Q: Which surface of the target does the binder cover?

A: The binder, a nanobody, covers several strands, nearby loops and part of a helix on the lipoyl-binding domain of glycine cleavage system H protein from Thermotoga maritima. Every structure and outcome here is a computed estimate, plausible but unmeasured.

Q: The target is VATVGITNHAQEQLGDVVYVDLPEVGREVKKGEVVASIESVKAAADVYAPLSGKIVEVNEKLDTEPELINKDPEGEGWLFKME

The starting binder is EVQLVESGGGVVQPGGSLRLSCAASGFTISNYDMYWYRQAAGIERELIASIKKSGKIHYVDSVKGRFTISRDNSENTMYLQMNSLRAEDTGLYYCAKGNPGGEVPDDGVGMTIDVWGQGTLVTVSS

This is the structural model for those sequences.
């Protein structure tokens, strides 16, 4: 199971995150496919699948606390898990 | 040539309504995520609403229930209907176009907004 998030550099380029569009659990994706998107006060970004597989979990806290991506991008700000 | 041209701004009293248009040329609006941003004096530009190419819509809390984003694919135009306007809604309103996915970035995250309009001014004052 891989946990996917964005780097600290990426959250710095985005600025304050206000919305995340997360994938549905159970979705099958191919490496390089857009899986999630992030909207911030000044920018927007697409998040690409790092490998082919199935989405098994999403971080539902981001629906109410998208700023976790800024505060802890490589920890509590994780986006989705896949296998 | 890709362009976005906003129109519909103006001076309006508190409680009033305006409808902004974002006319797109050089691309088909329904194939891209589209955004409305605004900028008040002395404040960084802020997202207010988005409409994904899928049709999924998001509003920030400060405008939810008062603003409605939509698009008319036959006119290749996005709209922002603004009702119950308040003084804090005063600002320069921009539309923006997302970029479709292309080459996968090394870090798996690609910034998508690639075109901005020049903005249309909305002034809410009594």
């Amino acid at each position: 199971v891989a946990t996917v998030g964005i780097t600290n550099h990426a959250q710095e380029q985005l600025g304050d995150v206000v919305y995340v569009d997360l994938p549905e659990v159970g979705r099958e994706v191919k490496k390089g496919e857009v899986v999630a998107s992030i909207e911030s006060v000044k920018a927007a970004a697409d998040v690409y699948a790092p490998l082919s597989g199935k989405i098994v979990e999403v971080n539902e806290k981001l629906d109410t606390e998208p700023e976790l991506i800024n505060k802890d991008p490589e920890g509590e700000g994780w986006l989705f898990k896949m296998e | 040539e890709v362009q976005l041209v906003e129109s519909g701004g103006g001076v309006v009293q508190p409680g009033g309504s305006l409808r902004l248009s974002c006319a797109a040329s050089g691309f088909t609006i329904s194939n891209y995520d589209m955004y409305w941003y605004r900028q008040a004096a002395g404040i960084e530009r802020e997202l207010i609403a988005s409409i994904k190419k899928s049709g999924k819509i998001h509003y920030v809390d400060s405008v939810k229930g008062r603003f409605t984003i939509s698009r008319d694919n036959s006119e290749n135009t996005m709209y922002l209907q603004m009702n119950s306007l308040r003084a804090e809604d005063t600002g320069l309103y921009y539309c923006a176009k997302g970029n479709p996915g292309g080459e996968v970035p090394d870090d798996g995250v690609g910034m998508t907004i690639d075109v901005w309009g020049q903005g249309t001014l909305v002034t809410v004052s009594s």

How do they meet?

A: Numbering runs sequentially along each chain, not by an antibody scheme. The binder's CDR2 loop faces target D21 and E39, while its CDR3 loop forms backbone hydrogen bonds with target A44, D46 and Y48.

Q: What does the binder replacement V to L at position 104, in CDR3, do?

A: Predicted binding is about the same. Valine rests against target G32 and Y48, whereas leucine keeps only Y48, and framework contacts with target V41 and K42 drop away. The starting design remains the running best.

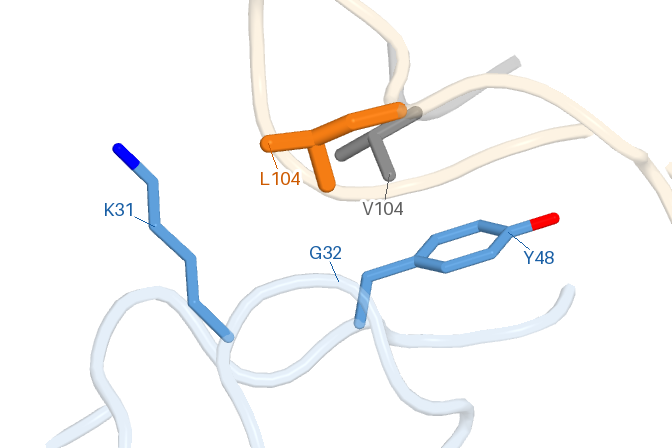
V to L at position 104, with the old side chain gray, the new one orange, and target K31, G32 and Y48 blue. Throughout, dashed lines are the polar contacts of just the one model drawn; the text counts only contacts that most of the models share.

Q: And V to I at position 104 with V to W at position 109, also in CDR3?

A: Predicted binding is stronger, and both enter the running best. Isoleucine touches only target G32, while tryptophan meets target A10 where valine met I6. Binder T112 gains a hydrogen bond to target D46. The large ring may fit better against the helix, but this trial cannot separate the replacements.

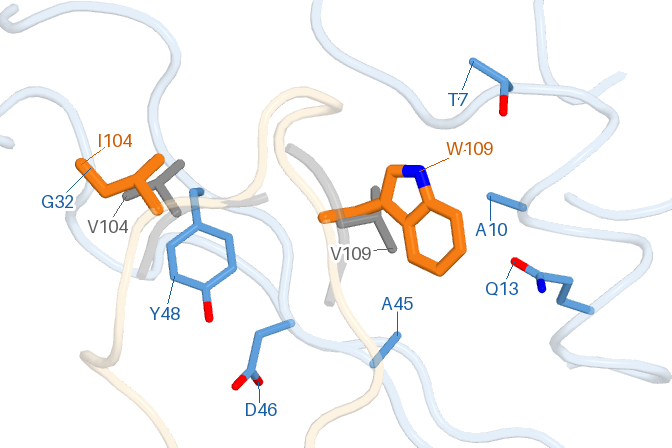
V to W at position 109 and V to I at position 104, with target A10, G32 and Y48.

Q: What about S to F at position 50, in CDR2, with W to N at position 109?

A: Predicted binding is far weaker. Serine hydrogen-bonded to target E39 and tryptophan lay against target A10; now the binder cannot be placed reliably. Losing either the hydroxyl or the large nonpolar surface could be responsible.

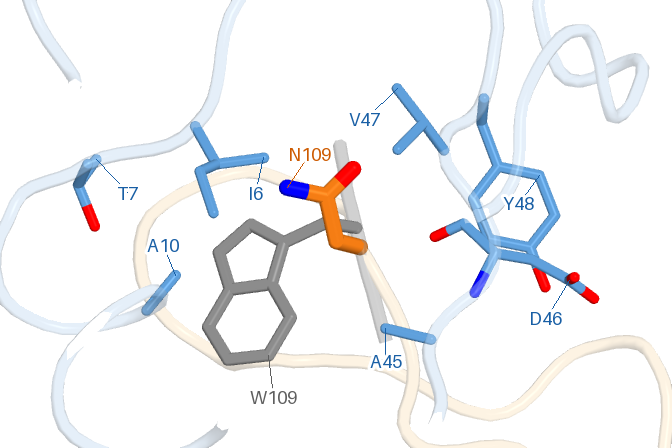
W to N at position 109, with target I6, A10 and Y48.

Q: How does H to R at position 58, in CDR2, fare with G to A at position 110, in CDR3?

A: The pair gives much weaker predicted binding and no dependable arrangement of the complex. Histidine touched target Y19 and hydrogen-bonded to E39, while glycine paired with the backbone of target D46. Arginine may fit poorly, or alanine's methyl may crowd that pairing.

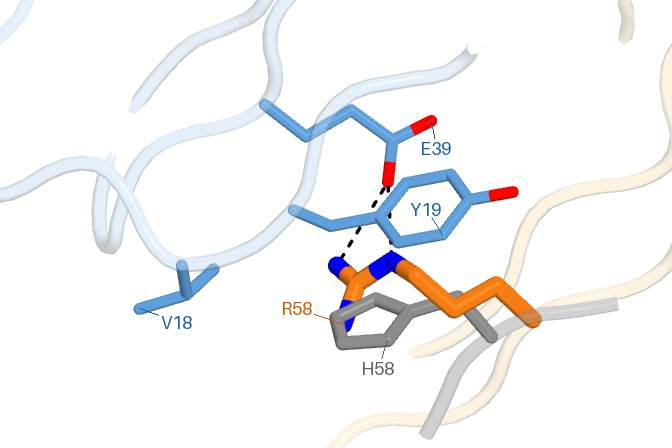
H to R at position 58, with target V18, Y19 and E39.

Q: What of G to S at position 98, N to I at position 99 and G to R at position 101, all in CDR3?

A: Together they make predicted binding weaker, so the running best stands. Position 98 has no lasting target contact either way, position 99 loses a faint touch on target D46, and position 101 grazes target V34 instead of Y48. Binder T112 loses its hydrogen bond to target D46, but no single replacement can be blamed.

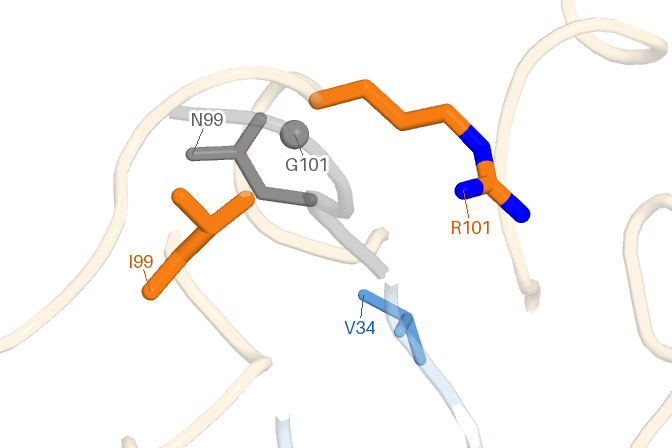
G to R at position 101 and N to I at position 99, with target V34.

Q: And K to Y at position 52, in CDR2?

A: Predicted binding is weaker. Lysine formed a salt bridge with target E39 and a hydrogen bond to S37. Tyrosine lies against target Y19, D21, S37 and E39 and hydrogen-bonds to E39, but is uncharged. On this acidic patch, positive charge seems worth more than broader packing.

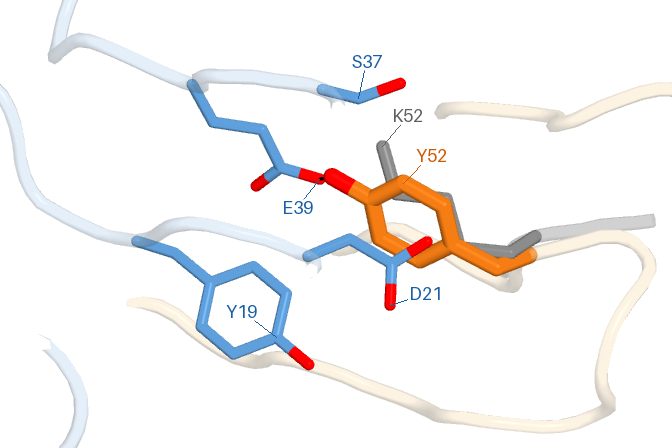
K to Y at position 52, with target Y19, D21, S37 and E39.

Q: What happens with P to F at position 100, in CDR3?

A: Predicted binding hardly changes, so proline stays. It only brushed target V34 and D46, whereas phenylalanine settles against V34. Binder Y37 loses contact with target K42, so gains and losses may cancel.

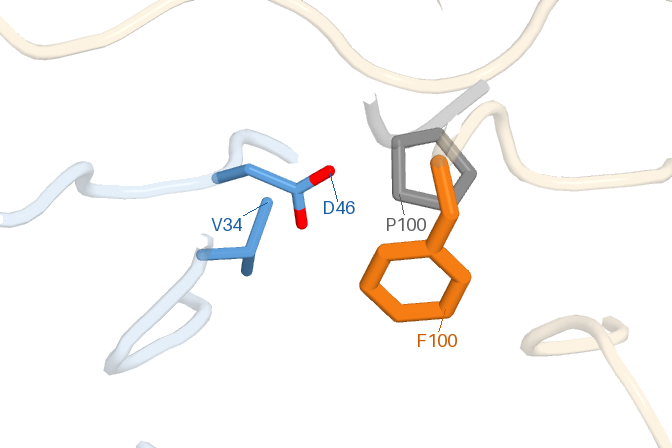
P to F at position 100, with target V34 and D46.

Q: And K to F at position 56, in CDR2?

A: This makes predicted binding far weaker. Lysine formed a salt bridge with target D21, and with phenylalanine the binder's placement becomes uncertain. That charge pair probably helps anchor the loop.

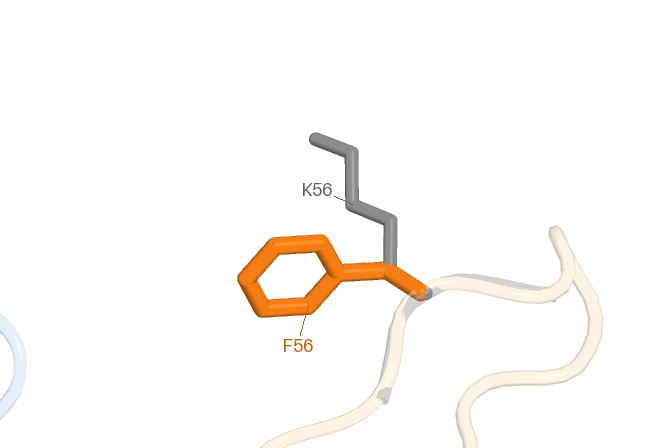
K to F at position 56, with the old binder laid onto the new pose.

Q: What does W to I at position 109 do?

A: Predicted binding comes out weaker. Tryptophan touched target A10, and isoleucine touches I6 and A45 as well, so its own contacts do not explain the drop. The lost hydrogen bond from binder T112 to target D46 may contribute.

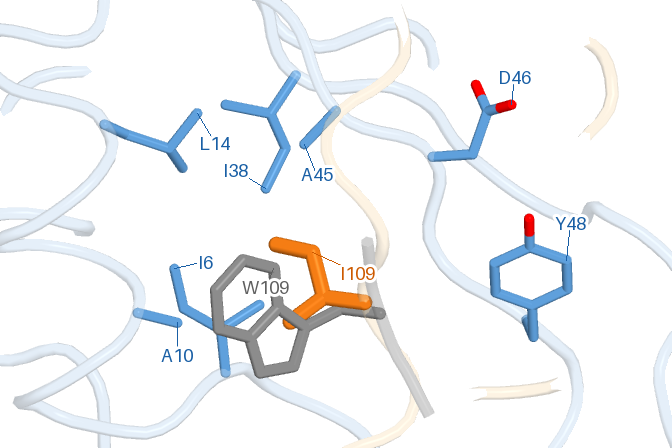
W to I at position 109, with target I6, A10 and A45.

Q: How about H to F at position 58, N to I at position 99 and P to R at position 100?

A: Predicted binding is stronger, and all three join the running best. Phenylalanine gives up histidine's hydrogen bond to target E39 but covers V18 as well as Y19. Position 99 still skims target D46, and arginine loses proline's faint contacts. A nonpolar ring plausibly suits target V18 and Y19, though its contribution is not isolated.

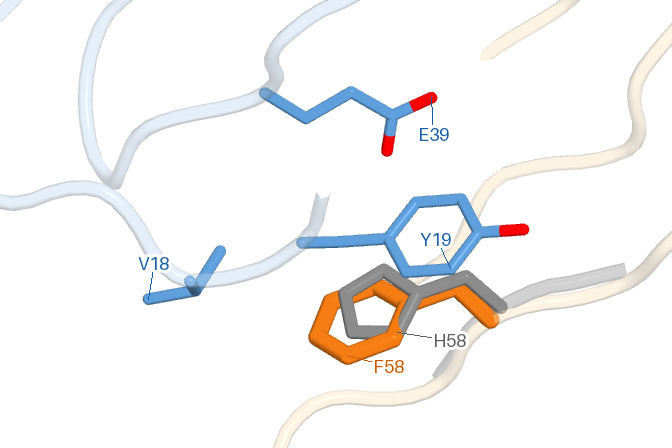
H to F at position 58, with target V18, Y19 and E39.

Q: What follows from G to F at position 108 with G to N at position 110, both in CDR3?

A: Predicted binding becomes far weaker. Both positions keep their backbone hydrogen bonds, to target Y48 and D46 respectively, and phenylalanine adds packing against target K31, Y48 and P50. Binder T112 loses its hydrogen bond to target D46. Side chains here may strain a loop shape that glycine allows.

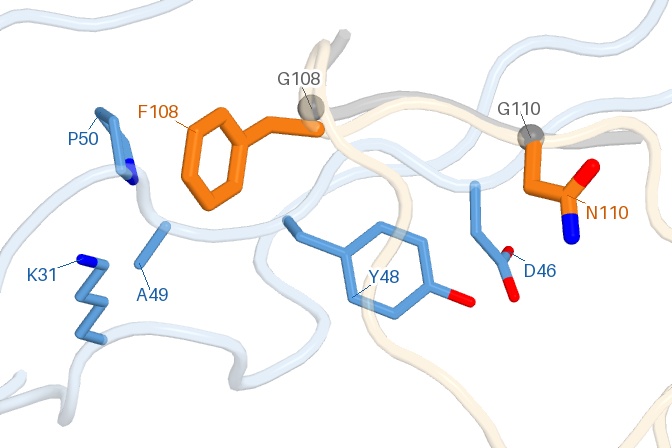
G to F at position 108 and G to N at position 110, with target K31, D46, Y48 and P50.

Q: And G to R at position 101 alone?

A: Predicted binding is essentially unchanged, and the replacement is not kept. Glycine had no steady partner, while arginine hydrogen-bonds to target Y48. Binder T112 again loses its bond to target D46, perhaps offsetting the gain.

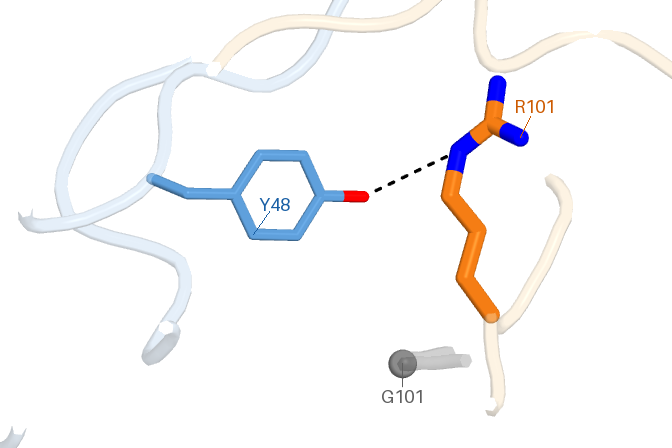
G to R at position 101, with target Y48.

Q: What about G to S at position 98 alone?

A: Predicted binding is slightly stronger, so serine enters the running best. Neither residue holds a contact with the target, which leaves the small gain unexplained.

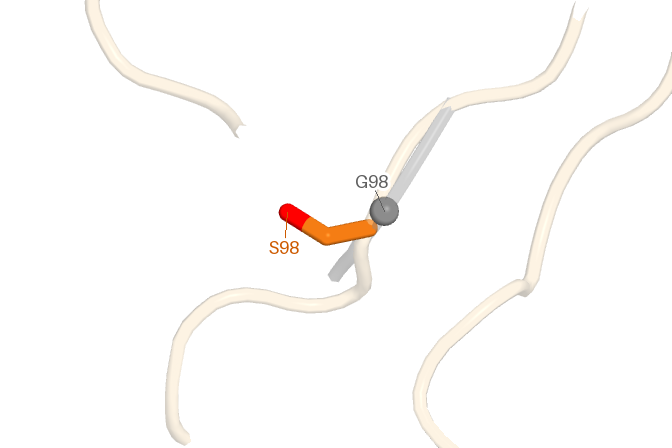
G to S at position 98 of the binder.

Q: With that serine present, what does G to R at position 101 do?

A: Now predicted binding is stronger, and arginine is carried forward. Where glycine grazed target V34 and Y48, arginine hydrogen-bonds to Y48, and binder I104 also meets that ring. Binder T112 keeps its bond to target D46 this time, so serine may help the loop accommodate arginine.

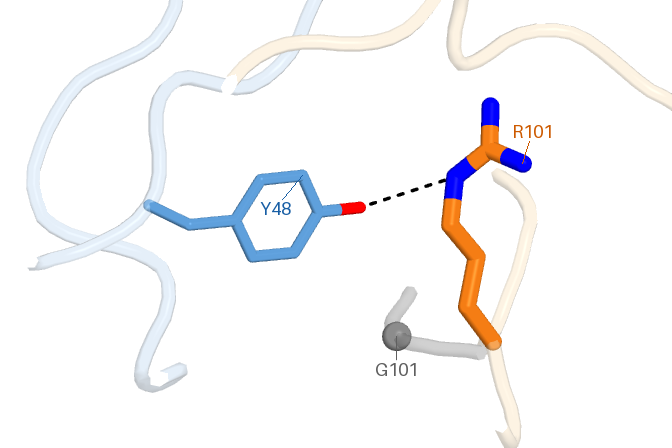
G to R at position 101, with target Y48 and the old binder laid onto the new pose.

Q: And W to V at position 109?

A: Predicted binding is much weaker, so tryptophan stays. Here it spans target I6 and A10, while valine reaches only I6. With isoleucine also weaker, the large ring itself appears to matter.

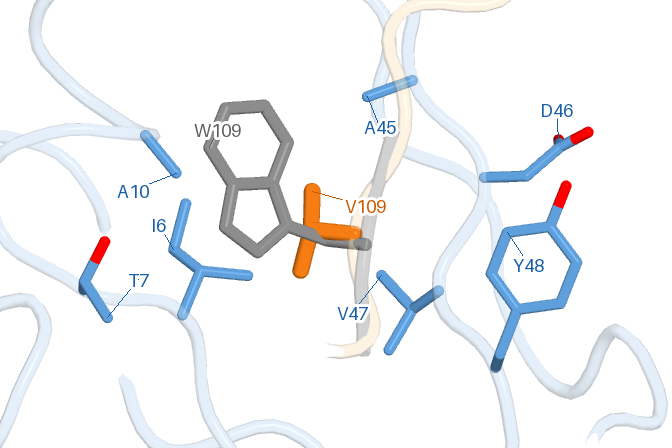
W to V at position 109, with target I6, A10 and A45.

Q: Which design is best overall?

A: It carries F58, S98, I99, R100, R101, I104 and W109, and its predicted binding is far stronger than the starting design's, with a confidently modelled interface. Its sequence is EVQLVESGGGVVQPGGSLRLSCAASGFTISNYDMYWYRQAAGIERELIASIKKSGKIFYVDSVKGRFTISRDNSENTMYLQMNSLRAEDTGLYYCAKSIRRGEIPDDGWGMTIDVWGQGTLVTVSS

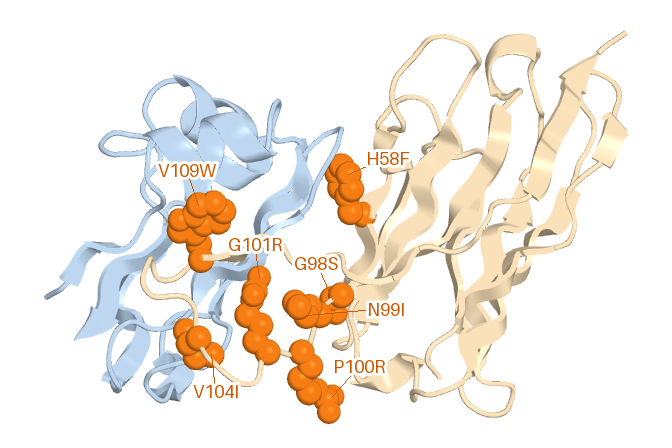
The final complex, with the target pale blue, the binder pale orange and side chains that differ from the start as orange spheres.

Q: What does this target want from a binder?

A: The predictions favor lysines at binder positions 52 and 56, facing target E39 and D21, with S50 hydrogen-bonding nearby. They favor tryptophan at 109 over target I6 and A10 and, less certainly, phenylalanine at 58 over target V18 and Y19. Binder G108, G110 and T112 supply the backbone pairing. Arginine at 101 helps only in context: S98, I99 and R101 together weakened predicted binding before F58 and R100 were present.

They disfavor trading either lysine for an aromatic, shrinking position 109, and adding side chains at both 108 and 110, even when the replacement touches more of the target.